Biochemist: What is the target, and where does the binder sit?

Structural biologist: It is an Actinomycetes protein of peptidase inhibitor family I36, possibly just one domain. The site is a surface of strands and adjoining loops. All structures and binding effects here are predicted, not measured.

Biochemist: The target sequence is: MTTTRKEAPRRRLGRLALVSGAALTLFAALPMSSAYADASGTFYYESATAGSQQIVDPPLHQCTLLYHATGASNQTNATARVYFDANCEREWGTLQPGQYSNNFGSKLYSVKFGS

The starting design, a 70-residue minibinder, is: SNPDEAAKQMRLSALFRIAARTERQFQRRGRMTPERERKFRELRRMLFSDDPDADEIERRVMALVREANQ

Computed backbone of the complex, before any changes:
């Protein structure tokens, strides 16, 4: 990346540069080409060992580890299914978008988004 | 009975959502400070406690909302 902050020229015509920064724009424009989309938002949880934790824009349909989660708040746009084990096999229950549980009653070890 | 607990839970869930949105607003606008970070962490600790104090949580959340809107 060159730090030519002086892509100067376009000031009079507004904030958009003529496209002279194209090379780095290509990196920013690369789509996430994947079978898995991400949820949007943040999954907050409390860890018995690590305190307050956050997972930002978690992947959909993939098993994600939790570090001794005792409670959580699903501030994403996807359903969160939370599990007793680390491999998304023994379901505790679900948190719908916006739903939270202050205390699961157990330590939980994985979560999957997207139903 | 259970209706009162359900109403409290719905209120707390709404407050958590407002707090999360307000924190993101500070972050996106470059207005997060160490003091604000501590306030949001303490709010989350209160929300994850065994018997959250909804009135106190609301008061703190609304104070942060007012800061975010100035």
């Amino acid at each position: 990346m060159t730090t030519t902050r002086k892509e100067a020229p376009r000031r009079r015509l507004g904030r958009l540069a003529l496209v002279s920064g194209a090379a780095l724009t290509l990196f920013a424009a690369l789509p996430m080409s994947s079978a898995y989309a991400d949820a949007s938002g943040t999954f907050y949880y409390e860890s018995a060992t690590a305190g307050s934790q956050q997972i930002v824009d978690p992947p959909l349909h993939q098993c994600t580890l939790l570090y001794h989660a005792t409670g959580a708040s699903n501030q994403t746009n996807a359903t969160a299914r939370v599990y007793f084990d680390a491999n998304c096999e023994r379901e505790w229950g679900t948190l719908q978008p916006g739903q939270y549980s202050n205390n699961f009653g157990s330590k939980l070890y994985s979560v999957k988004f997207g139903s | 009975s259970n209706p009162d607990e359900a109403a409290k839970q719905m209120r707390l869930s709404a407050l958590f959502r407002i707090a999360a949105r307000t924190e993101r607003q500070f972050q996106r606008r470059g207005r997060m400070t160490p003091e604000r970070e501590r306030k949001f962490r303490e709010l989350r600790r209160m929300l994850f406690s065994d018997d959250p104090d909804a009135d106190e949580i609301e008061r703190r959340v609304m104070a942060l909302v007012r800061e975010a809107n100035q």

Each step modifies the best design so far, the incumbent. What does the binder substitution L12E do?

Structural biologist: Computed binding goes down sharply. Leu12, in helix 1, packs against the target's Tyr100, and with glutamate the model finds no reliable placement. A charge probably suits that aromatic surface poorly.

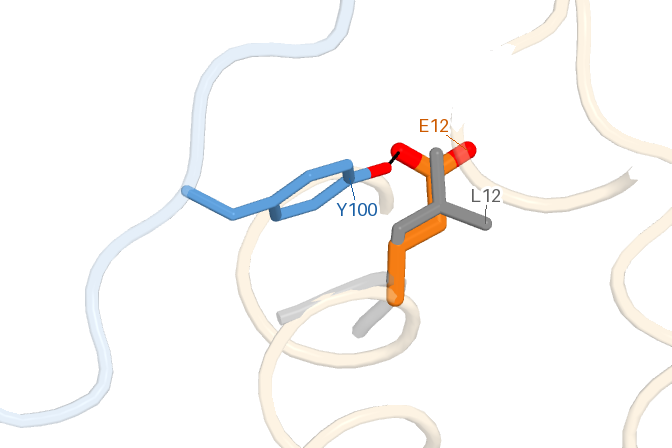
L12E near the target's Tyr100, with the old side chain gray, the new one orange and target residues blue. Each close-up shows one of several predicted models, with close polar atoms joined by dashes; only those that persist from model to model count as bonds in the text.

Biochemist: And A20D, in the same helix?

Structural biologist: It is a better predicted binder and becomes the incumbent. Alanine only rests on the target's Tyr44; aspartate also hydrogen-bonds to it and reaches Gln75. The binder's Arg24 bonds to Tyr44 too. These gains seem to outweigh lost contacts with the target's Tyr45, Ser52 and Asn103.

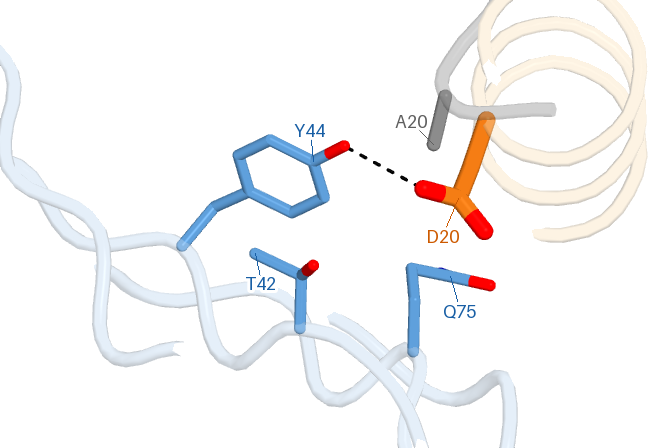
A20D with the target's Thr42, Tyr44 and Gln75.

Biochemist: What about E23V, one turn further along?

Structural biologist: Computed binding goes up, so it is carried forward. Glu23 only grazes the target's Tyr44, and valine makes no lasting contact, so the benefit may be indirect. The binder's Phe40 now packs on Tyr44 and its Arg44 hydrogen-bonds to the target's Gln54, while Arg24 loses its bond.

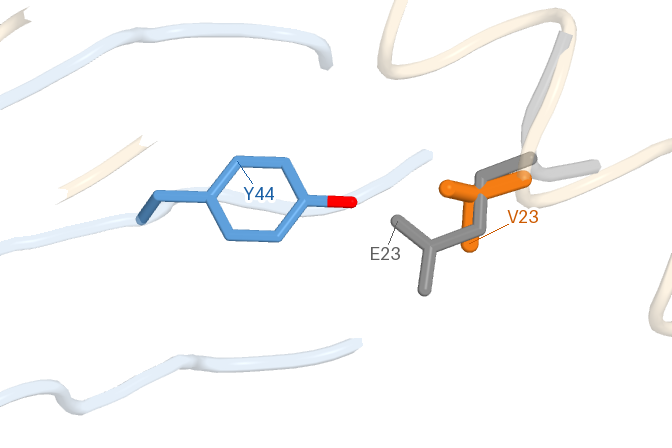
E23V with the target's Tyr44.

Biochemist: Next door, R24E reverses a charge.

Structural biologist: That is expected to be a weaker binder. Arg24 just brushes the target's Gly41, and glutamate has no steady partner, but the new contacts of the binder's Phe40 and Arg44 disappear. Perhaps a negative charge near its own Asp20 unsettles the region.

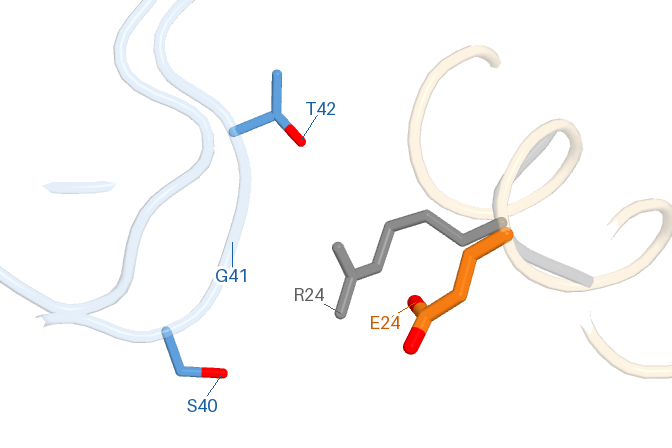
R24E with the target's Ser40, Gly41 and Thr42.

Biochemist: How does D50N fare, in the loop after helix 2?

Structural biologist: Computed binding is about unchanged, and the incumbent stays. Aspartate and asparagine both merely skim the target's Asn102 and Asn103, so the charge seems to matter little.

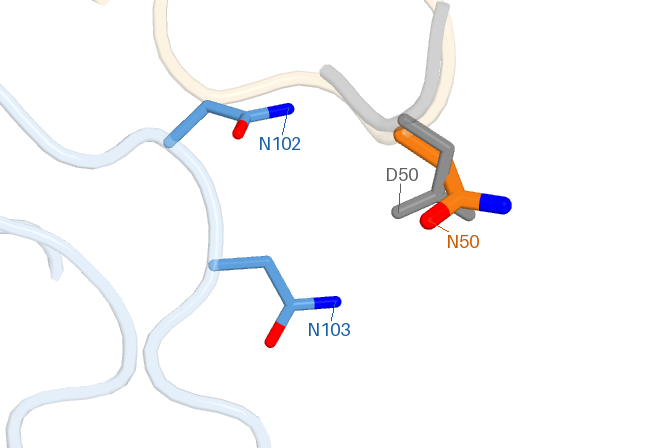
D50N with the target's Asn102 and Asn103.

Biochemist: What happens with D20Q?

Structural biologist: The design is less likely to bind, by the model. Glutamine still lies against the target's Tyr44 and Gln75 but loses the hydrogen bond to Tyr44, and the binder's Arg44 trades Gln54 for other partners. Aspartate beats both alanine and glutamine, plausibly because its short carboxylate is well placed for the tyrosine hydroxyl.

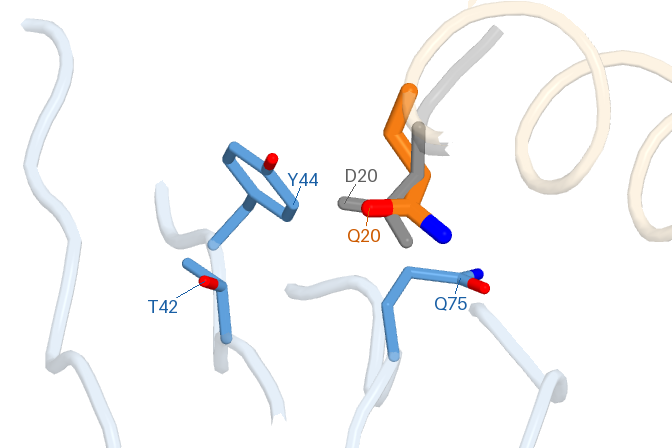
D20Q with the target's Thr42, Tyr44 and Gln75.

Biochemist: And F48L, in helix 2?

Structural biologist: It is a far poorer predicted binder. Phe48 nestles among the target's Glu46, Gly71, Ala72, Tyr100 and Asn102, whereas the leucine variant cannot be placed with confidence. Leucine is hydrophobic too, so the broad, flat ring probably matters.

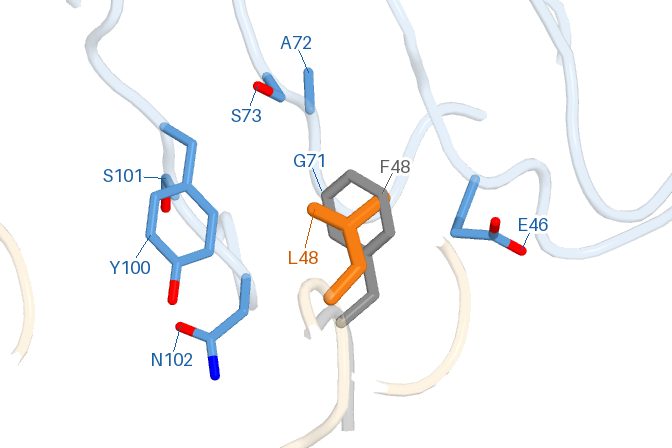
F48L with the target's Glu46, Gly71, Ala72, Ser73, Tyr100, Ser101 and Asn102.

Biochemist: What does L12V do?

Structural biologist: Computed binding goes down a long way. Valine still touches the target's Tyr100, but the binder's Leu47 no longer packs on that ring, and new polar contacts from its Arg44 do not compensate. Taken with glutamate, this suggests position 12 needs leucine's shape and reach as well as its nonpolar character.

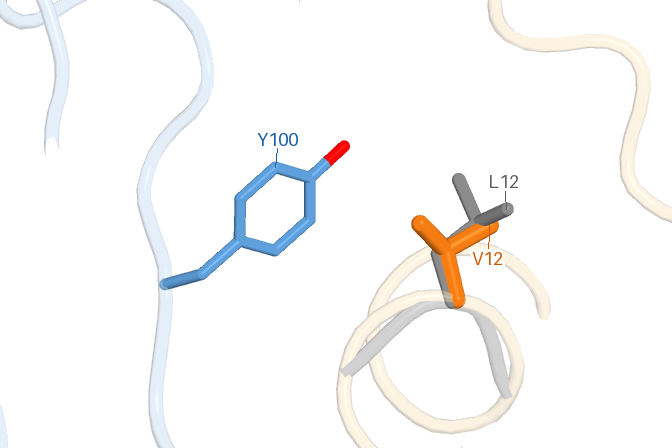
L12V with the target's Tyr100, the old binder superimposed on the new pose.

Biochemist: How about L47F, in helix 2?

Structural biologist: It is about as likely to bind, by the model, and is not kept. Both residues pack on the target's Tyr100 and hydrogen-bond to it through their own backbone, which may explain the tolerance. The binder's Arg44 adds contacts, including a salt bridge to the target's Glu46, without evident benefit.

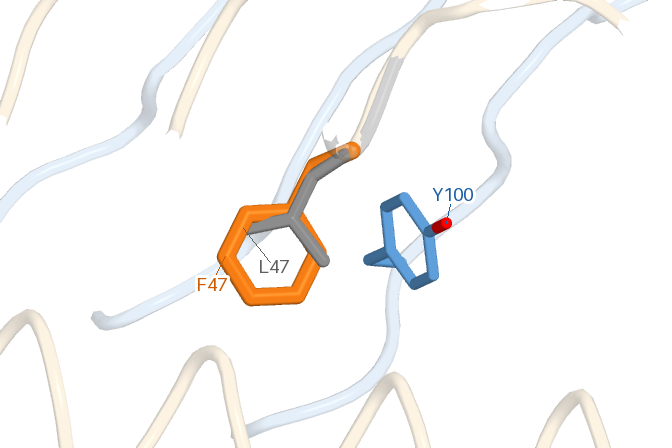
L47F with the target's Tyr100.

Biochemist: What comes of F48Q?

Structural biologist: A much weaker binder is expected. The pose changes: glutamine leaves the phenylalanine's patch, hydrogen-bonding to the backbone of the target's Phe84 and Ala86 and lying against Asp85, Ala86 and Tyr109. As with leucine, removing the ring seems to remove an anchor.

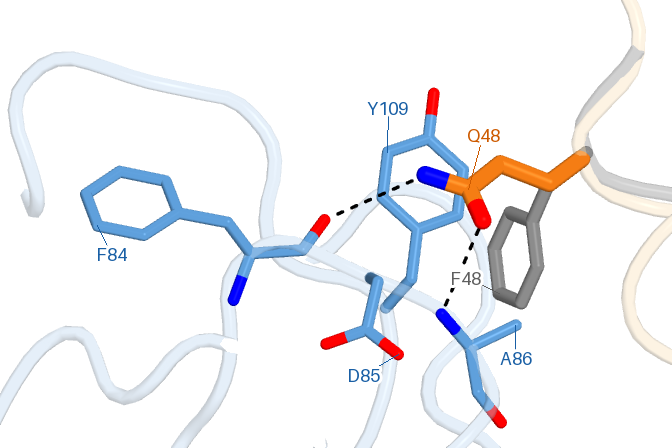
F48Q with the target's Phe84, Asp85, Ala86 and Tyr109, the old binder superimposed on the new pose.

Biochemist: And R44I, on that same helix?

Structural biologist: Computed binding goes down. The binder's Arg44 lies against the target's Tyr44 and hydrogen-bonds to Gln54, while isoleucine only grazes Tyr44, Glu46 and Ser52. It probably lacks both the length and the polar tip for that job.

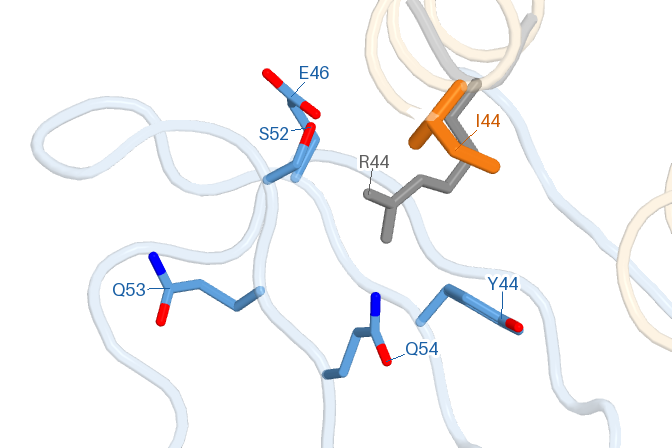
R44I with the target's Tyr44, Glu46, Ser52, Gln53 and Gln54.

Biochemist: Back in helix 1, what about R24A?

Structural biologist: It is an equally good predicted binder, near enough, so the incumbent stands. Alanine gives up only a marginal touch on the target's Gly41, though the binder's Arg44 shifts from Gln54 to Tyr45, Glu46 and Ser52. The earlier drop with R24E therefore seems due to adding glutamate rather than removing arginine.

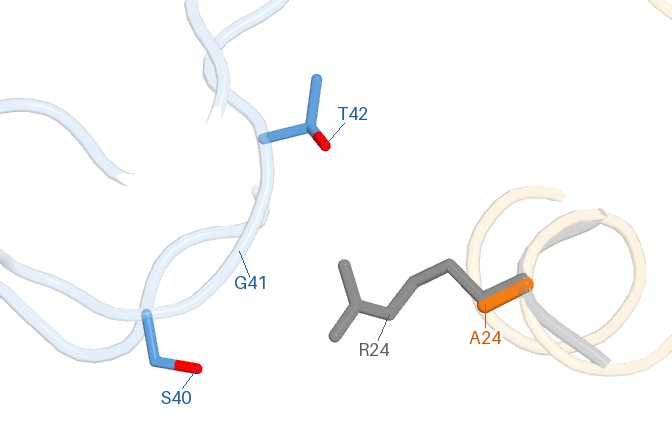
R24A with the target's Ser40, Gly41 and Thr42.

Biochemist: What does the loop substitution P52D do?

Structural biologist: It makes the design far less likely to bind, by the model, with no dependable pose. Pro52 hardly meets the target's Tyr100 and Asn102, so contacts do not explain this. Proline may hold the loop in shape, or a charge may be unwelcome there.

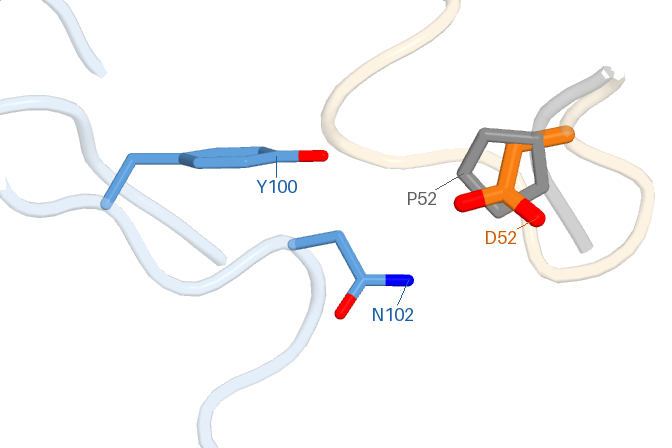
P52D with the target's Tyr100 and Asn102, the variant superimposed on the earlier design's pose.

Biochemist: And S13Q, in helix 1?

Structural biologist: This is expected to be a stronger binder, and it becomes the incumbent. Serine scarcely reaches the target's Gly98 and Tyr100. Glutamine packs on Gln99 and Tyr100 and hydrogen-bonds to the Tyr100 backbone, so its extra length apparently brings an amide within range of the strand.

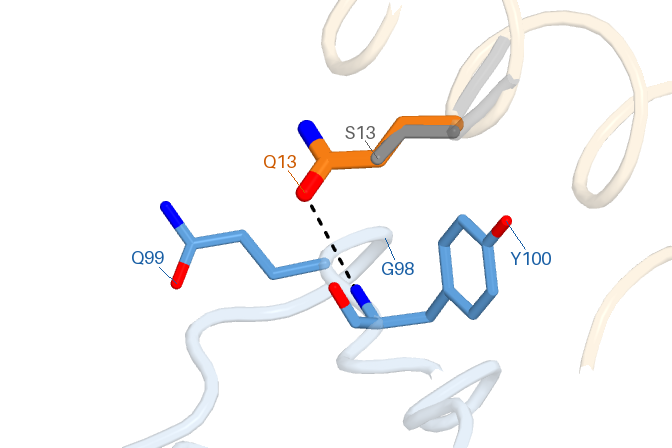
S13Q with the target's Gly98, Gln99 and Tyr100.

Biochemist: F16Y adds a hydroxyl in the same helix. What follows?

Structural biologist: Computed binding goes down steeply. Phe16 packs on the target's Tyr44, Ser73 and Tyr100. Tyrosine keeps Tyr44 and Ser73 but exchanges Tyr100 for Gln75, and the binder's Arg44 loses its bond to Gln54. The hydroxyl finds no hydrogen bond on the target and may push the ring out of place.

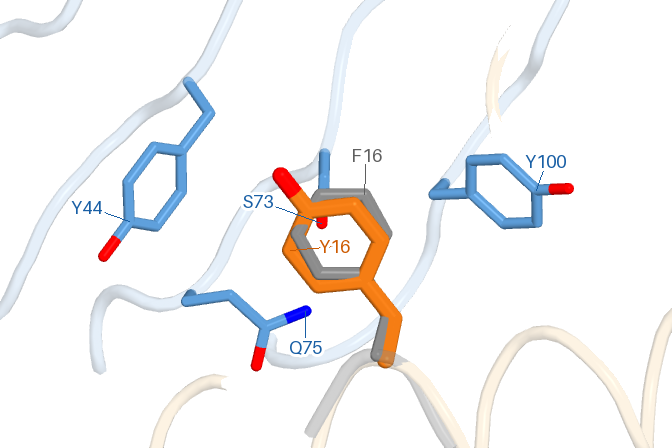
F16Y with the target's Tyr44, Ser73, Gln75 and Tyr100.

Biochemist: How does R24A behave now that the binder carries Gln13?

Structural biologist: Computed binding again holds about level, and arginine stays. Its faint contact with the target's Gly41 goes and alanine forms no steady replacement, consistent with a position at the rim of the interface.

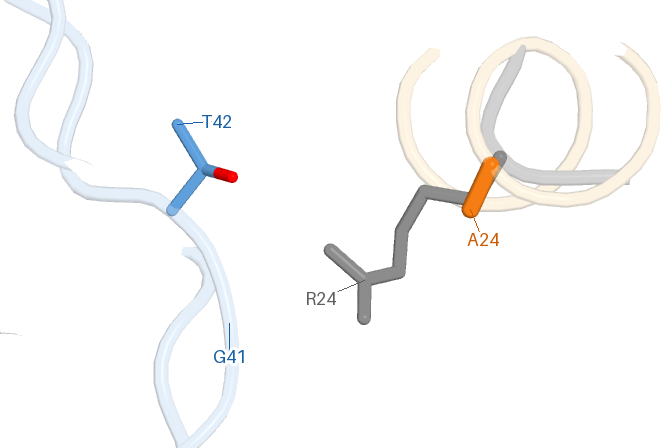
R24A in the Gln13 design, with the target's Gly41 and Thr42.

Biochemist: Which design is best overall?

Structural biologist: The one carrying A20D, E23V and S13Q. It is a far better predicted binder than the start, with a confidently modelled interface. Its sequence is: SNPDEAAKQMRLQALFRIADRTVRQFQRRGRMTPERERKFRELRRMLFSDDPDADEIERRVMALVREANQ

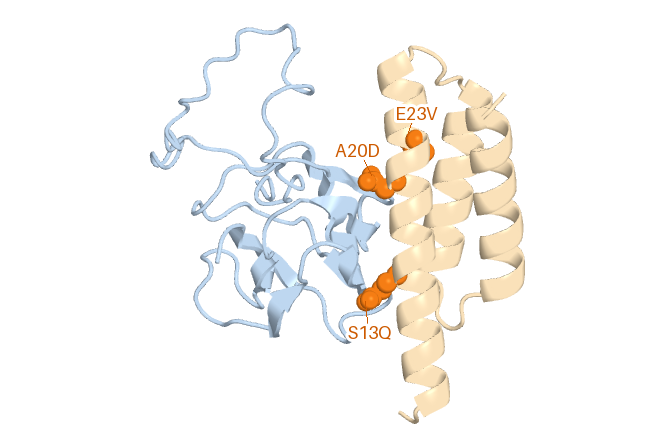
The final complex, with the target pale blue, the binder pale orange and side chains that differ from the start as orange spheres.

Biochemist: So what does this target want from a binder?

Structural biologist: The predictions favor close packing around the target's Tyr44 and Tyr100. On the binder, that means leucine at 12, phenylalanine at 16 spanning both tyrosines, phenylalanine at 48 over the target's Gly71 and Ala72, and a sizeable hydrophobic residue at 47, either leucine or phenylalanine.

Around that core they favor polar side chains of suitable length: glutamine at 13 for the Tyr100 backbone, aspartate at 20 for Tyr44, and arginine at 44 reaching Gln54. The binder's Gln9, Phe40 and Ser49 also make contacts, but their importance is untested. Valine is preferred to glutamate at 23, while 24 tolerates alanine and 50 tolerates asparagine.

The predictions argue against shortening or charging position 12, adding a hydroxyl at 16, removing the ring at 48, or placing glutamine at 20, glutamate at 24, isoleucine at 44 or aspartate at 52.